The target was a glutaredoxin domain-containing protein, possibly just one domain of the full chain. Its binding site was a mostly helical surface with adjoining loops, and the binder was an antibody Fv.

Target sequence: MTEITSITDWKKNIMDSNFLLLITKESCEDCREVERYLENHDYRIDEYDIKKINLDNLESKKLIESMEWIKIEVDYVPFWSLIIDSIRVKSIKGNIELVKEIL

Starting Fv: VH: QVQLVQSGAEVKKPGASVKVSCKASGYTFLLFAMHWVRQAPGQGLEWMGQIDPLIGKTKYAPRLQDRVTMTRDTSTSTVYMELSSLRSEDTAVYYCARSKHGFLDYWGQGTTVTVSS VL: DVVMTQSPLSLPVTLGQPASISCKSSQSLLDKKGKNYLNWFQQRPGQSPRRLIYEASKRASGVPDRFSGSGSGTDFTLKISRVEAEDVGVYYCMQEKELPDTFGQGTRLEIK

The prefixes H: and L: mark the binder's heavy and light chains, and residues without a prefix belong to the target. Numbering runs sequentially along each chain rather than following an antibody scheme. The site lay mainly in two stretches, E33 to I45 and I96 to L103, which mixed charged and hydrophobic side chains. All structures and binding effects here were computed, and only experiments could confirm them.

Each trial was compared with the baseline, meaning the best design up to that point.

## Trial 1: H:L54→I

With H:L54→I in CDR-H2, predicted affinity fell sharply. The leucine had rested against Y37 and I96, bridging the two stretches of the site. Isoleucine is just as hydrophobic but branches closer to the backbone, so it may have fitted that surface poorly. The variant could not be placed reliably on the target, which left its contacts unknown.

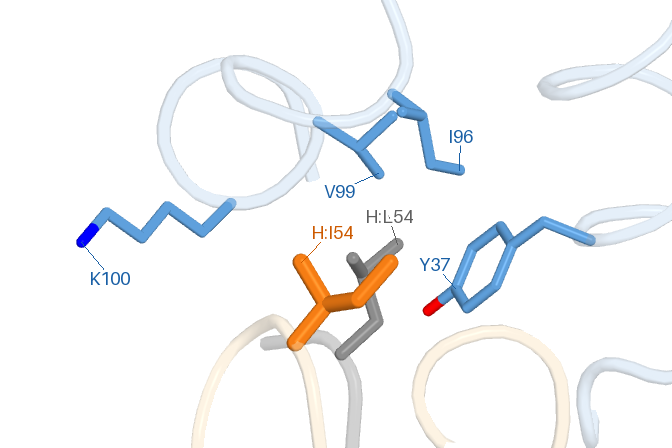
H:L54→I, with the old side chain in gray, the new one in orange, and target residues Y37, I96, V99 and K100 in blue. Dashes in these pictures mark polar contacts in a single prediction; the text goes by what most predictions agree on, which may be fewer bonds.

## Trial 2: H:D52→I

The CDR-H2 substitution H:D52→I was far inferior by the score. The aspartate had hydrogen-bonded to Y37 while lying against both Y37 and I45. No dependable model of the new complex emerged, but an isoleucine side chain cannot form that hydrogen bond, a plausible reason for the loss.

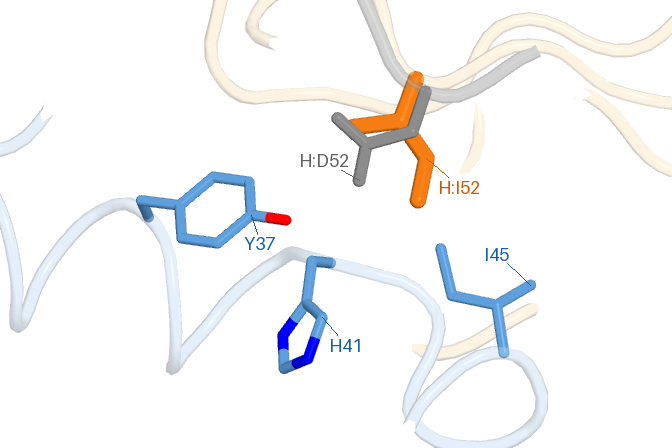
H:D52→I laid onto the earlier design's pose, beside Y37, H41 and I45.

## Trial 3: H:I55→L + L:Y37→E

Pairing H:I55→L in CDR-H2 with L:Y37→E in CDR-L1 left predicted affinity about level. Leucine covered K100 and L103 as isoleucine had, consistent with a conservative exchange. L:Y37 had only grazed Y43, and the glutamate found no lasting partner. New hydrogen bonds from H:D52 to H41 and from H:K57 to the L103 backbone brought no net benefit, and neither substitution was kept.

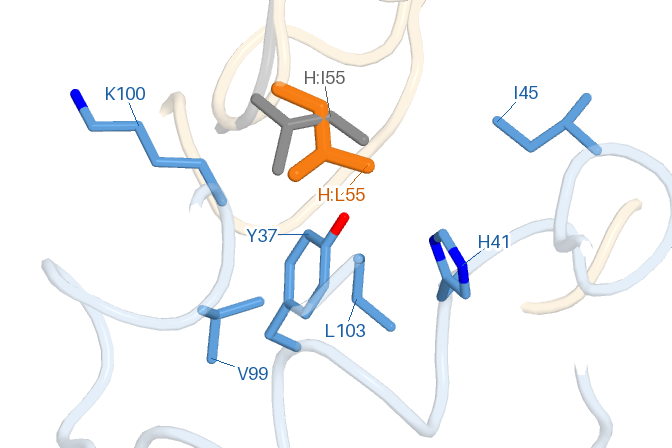
H:I55→L among target residues Y37, H41, I45, V99, K100 and L103.

## Trial 4: H:L54→V

H:L54→V caused a large drop in predicted affinity, and the binding geometry became uncertain. Valine is shorter than leucine and, like isoleucine, branches at the beta carbon. Together, the two variants suggested that the surface formed by Y37 and I96 needed leucine's reach and shape as well as its hydrophobicity.

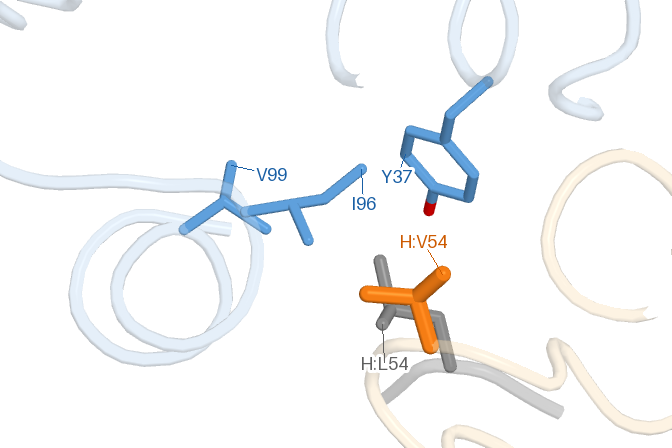
H:L54→V next to Y37, I96 and V99.

## Trial 5: H:D52→M

By the score, H:D52→M was far inferior to the baseline. Methionine is flexible and unbranched, yet it too gave no trustworthy bound arrangement. Branching alone was therefore unlikely to explain the isoleucine result here. Both replacements removed a compact carboxylate and its hydrogen bond to Y37.

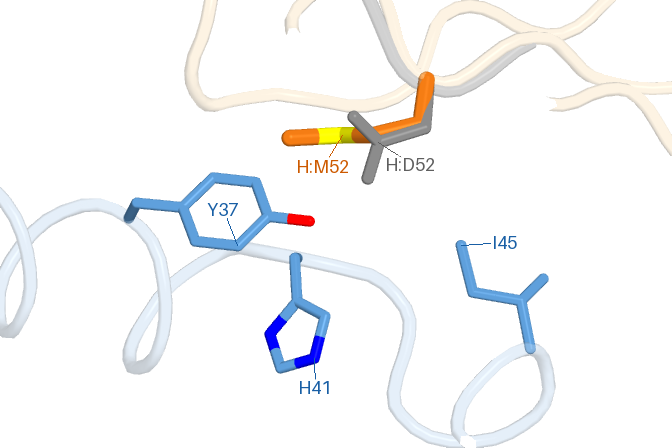
H:D52→M superimposed on the earlier design's pose, with Y37, H41 and I45.

## Trial 6: H:K57→F

Predicted affinity fell steeply with H:K57→F in CDR-H2. The lysine had donated a hydrogen bond to the backbone of I45. Phenylalanine has no side-chain donor, and its rigid ring may have been hard to accommodate in place of a slender chain. The modelled complex was too uncertain to distinguish these explanations.

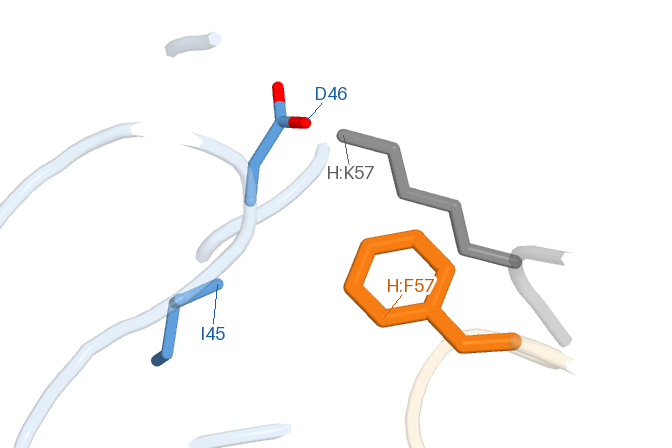
H:K57→F near I45 and D46.

## Trial 7: H:L30→K + L:E96→S

Predicted affinity rose when H:L30→K in CDR-H1 was combined with L:E96→S in CDR-L3. The leucine had scarcely reached Y37, whereas the lysine formed salt bridges with E33 and E97. Serine preserved the hydrogen bond to R44, which ran through the binder's backbone and so did not require glutamate. H:K57 also gained a hydrogen bond to the L103 backbone.

A positive charge suited that acidic patch chemically, but neither substitution was tested alone, so the gain belonged to the pair. Both were carried into the new baseline.

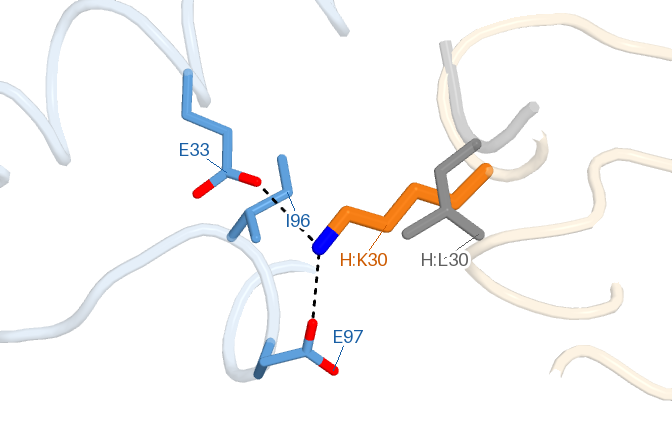
H:L30→K with target residues E33, I96 and E97.

## Trial 8: H:Q50→D + H:L54→G

The double CDR-H2 change H:Q50→D + H:L54→G proved far inferior by the score. The glutamine had hydrogen-bonded to D42, and the leucine in this baseline had nestled against Y37, I96 and V99. Aspartate could have repelled D42, while glycine removed the hydrophobic side chain and probably loosened the loop. Either or both could have been responsible, and there was no reliable structure to inspect.

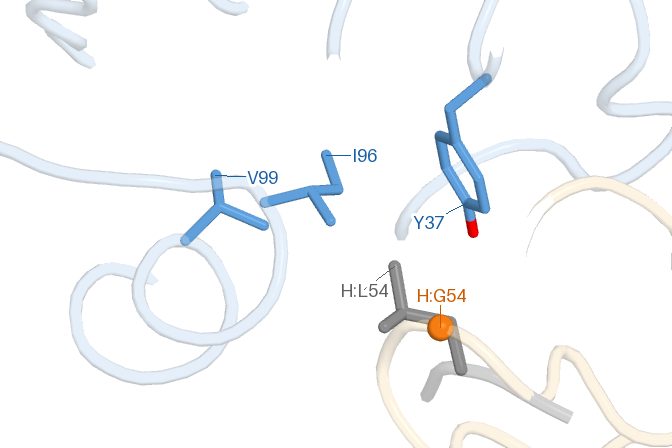
H:L54→G beside Y37, I96 and V99.

## Trial 9: H:D52→P

H:D52→P lowered predicted affinity greatly and left no convincing placement on the target. Proline could not replace the aspartate's hydrogen bond to Y37, and its ring may also have distorted CDR-H2. Three differently shaped nonpolar residues had now fared badly here, pointing to a need for the aspartate's polar chemistry.

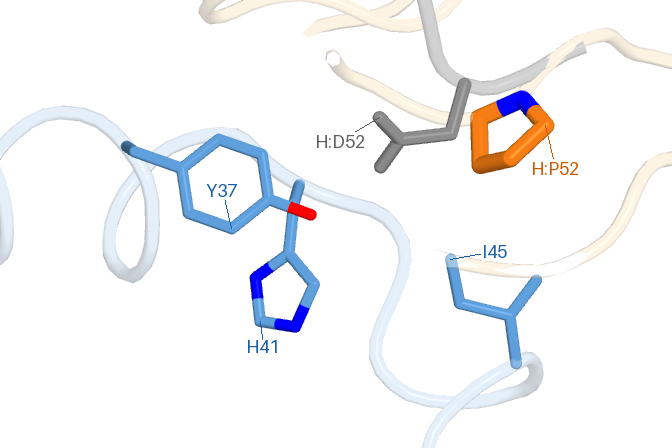
H:D52→P overlaid on the earlier design's pose, near Y37, H41 and I45.

## Trial 10: H:L31→F

H:L31→F in CDR-H1 was superior by the score. Leucine had contacted R36 and Y37, and phenylalanine kept both while extending to E33 and I96. The broader ring probably helped by covering more of the helical surface and linking both stretches of the site.

Elsewhere, H:Q50 settled against D42 and H:I55 against I45, while H:H101 lost its packing with N40. As the only substitution, H:L31→F could be credited with the net gain, and it joined the baseline.

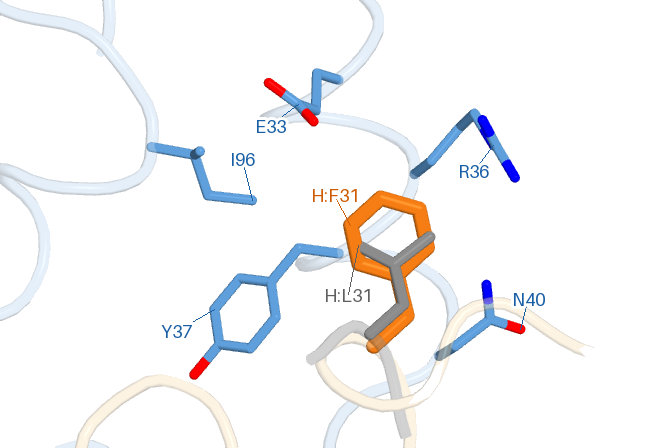
H:L31→F among E33, R36, Y37, N40 and I96.

## Trial 11: H:H101→G + L:D101→P

A large fall in predicted affinity followed H:H101→G + L:D101→P, in CDR-H3 and CDR-L3 respectively. The histidine had hydrogen-bonded to the backbones of E39 and H41 and leaned on Y43. Glycine retained only the main-chain hydrogen bond with N40. On the light chain, proline gave up the salt bridge to R44 and made no persistent contact.

Packing between H:Q50 and D42, and between L:Y37 and Y43, also disappeared. Both substitutions removed specific polar interactions, so their shares of the damage could not be separated.

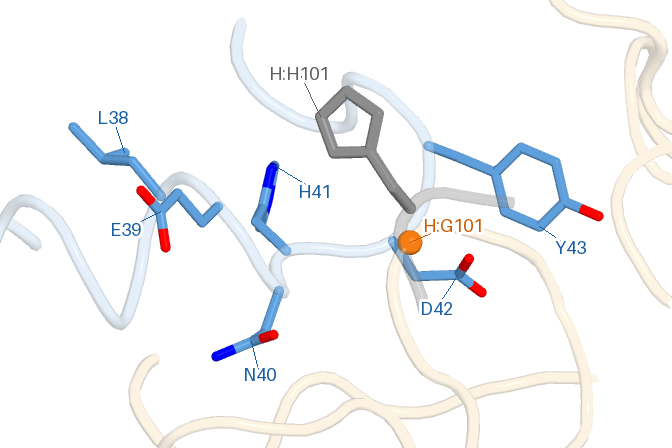
H:H101→G alongside the target segment from L38 to Y43.

## Trial 12: H:Q50→R

The H:Q50→R variant was far inferior by the score. Arginine might seem a natural partner for D42, but it only lay against D42 and I45, losing the glutamine's hydrogen bond without forming a salt bridge. It also brought positive charge close to R44.

H:I55 and H:K59 lost their packing with I45, as did L:Y37 with Y43, and a new hydrogen bond from H:D52 to H41 did not compensate. Repulsion and extra bulk were the likely causes.

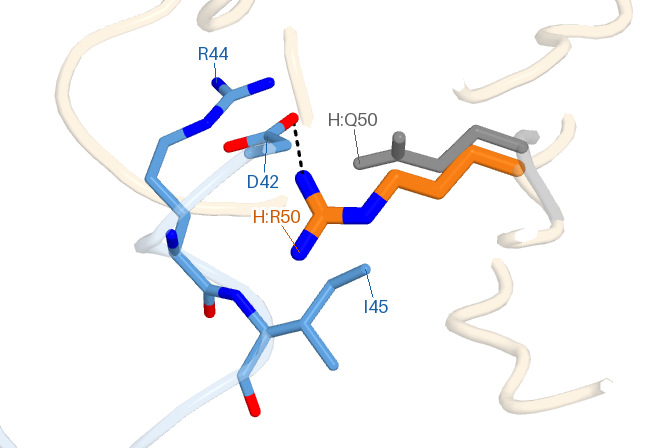
H:Q50→R with D42, R44 and I45.

## Trial 13: L:Y37→L + L:E98→R

Predicted affinity dropped heavily with L:Y37→L in CDR-L1 plus L:E98→R in CDR-L3. In this baseline the tyrosine sat against Y43, which leucine hardly reached. Position L:98 only brushed R44, whichever charge it carried.

H:H101 lost its hydrogen bonds to the N40 and H41 backbones, and H:I55 slipped off I45. New packing between H:H101 and E39 and a salt bridge from L:K32 to D49 did not offset this. The loss may have reflected a wider shift in the interface. It could not be pinned on the missing tyrosine, whose replacement had been tolerated in trial 3.

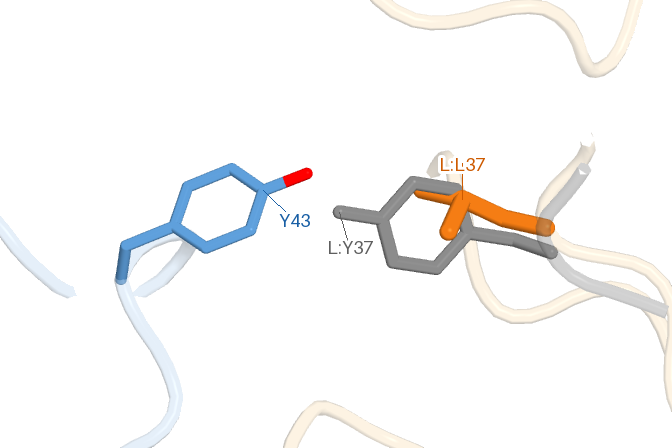
L:Y37→L beside target residue Y43.

## Trial 14: H:K30→M

H:K30→M left predicted affinity essentially unchanged. By this stage the lysine formed a salt bridge with E33 only, and methionine exchanged that for a glancing contact with Y37. The bridge therefore seemed to contribute little in this background, perhaps because exposed ion pairs compete with water. This was further reason not to credit lysine alone for trial 7. The baseline kept H:K30.

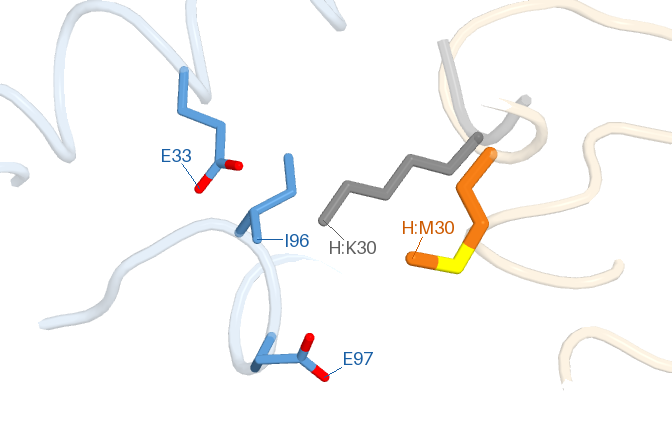
H:K30→M near E33, I96 and E97.

## Trial 15: H:T28→E + H:K57→L

Together, H:T28→E in CDR-H1 and H:K57→L in CDR-H2 were far inferior by the score. The threonine had hydrogen-bonded to R36, but glutamate made only marginal contact despite its complementary charge. Leucine lay against I45, as the lysine did in this baseline, so the local contacts did not explain a penalty there.

Packing was lost between H:Q50 and D42 and between H:I55 and I45, while H:H101 moved its packing from Y43 to E39 and N40. The missing hydrogen bond and these rearrangements may both have mattered, but neither substitution was isolated.

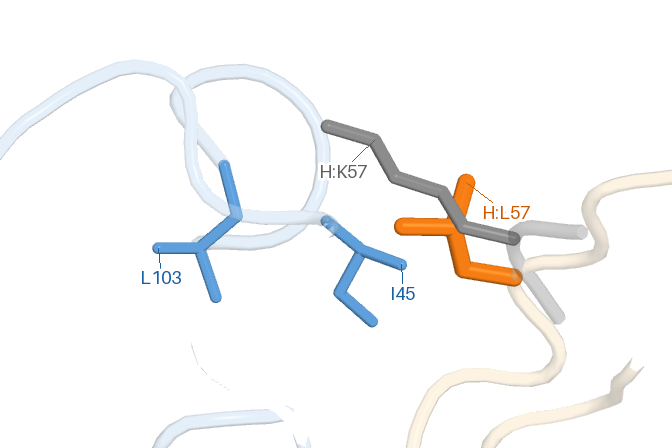
H:K57→L with I45 and L103.

## The best design and what the target favored

The best design came from trial 10 and carried H:L30→K + H:L31→F + L:E96→S. Its predicted affinity was far above that of the starting Fv, although its interface was modelled with only moderate confidence.

Final Fv: VH: QVQLVQSGAEVKKPGASVKVSCKASGYTFKFFAMHWVRQAPGQGLEWMGQIDPLIGKTKYAPRLQDRVTMTRDTSTSTVYMELSSLRSEDTAVYYCARSKHGFLDYWGQGTTVTVSS VL: DVVMTQSPLSLPVTLGQPASISCKSSQSLLDKKGKNYLNWFQQRPGQSPRRLIYEASKRASGVPDRFSGSGSGTDFTLKISRVEAEDVGVYYCMQSKELPDTFGQGTRLEIK

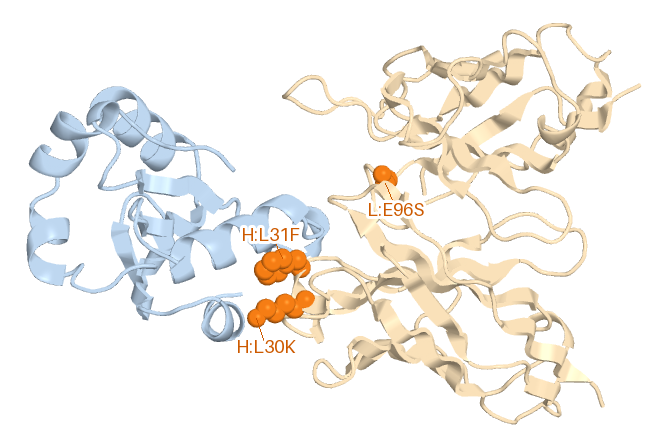
The whole final complex, with the target in pale blue, the binder in pale orange, and side chains that differ from the start as orange spheres.

The predictions favored well-fitted hydrophobic coverage around Y37 and I96, with phenylalanine at H:31 and leucine at H:54. Beside these they favored specific polar partners: aspartate at H:52 for Y37, and neutral glutamine at H:50 for D42. Paired substitutions gave less direct support for histidine at H:101 along the E39 to H41 backbone, aspartate at L:101 opposite R44, and threonine at H:28 beside R36. Lysine remained the preferred residue at H:57, next to I45.

There appeared to be more freedom at H:30, which accepted lysine or methionine, and at H:55, which accepted isoleucine or leucine. Serine sufficed at L:96, where the contact used the backbone.

The predictions argued against beta-branched residues at H:54, nonpolar replacements at H:52, an aromatic ring at H:57, and a bulky positive side chain at H:50, close to the target's R44.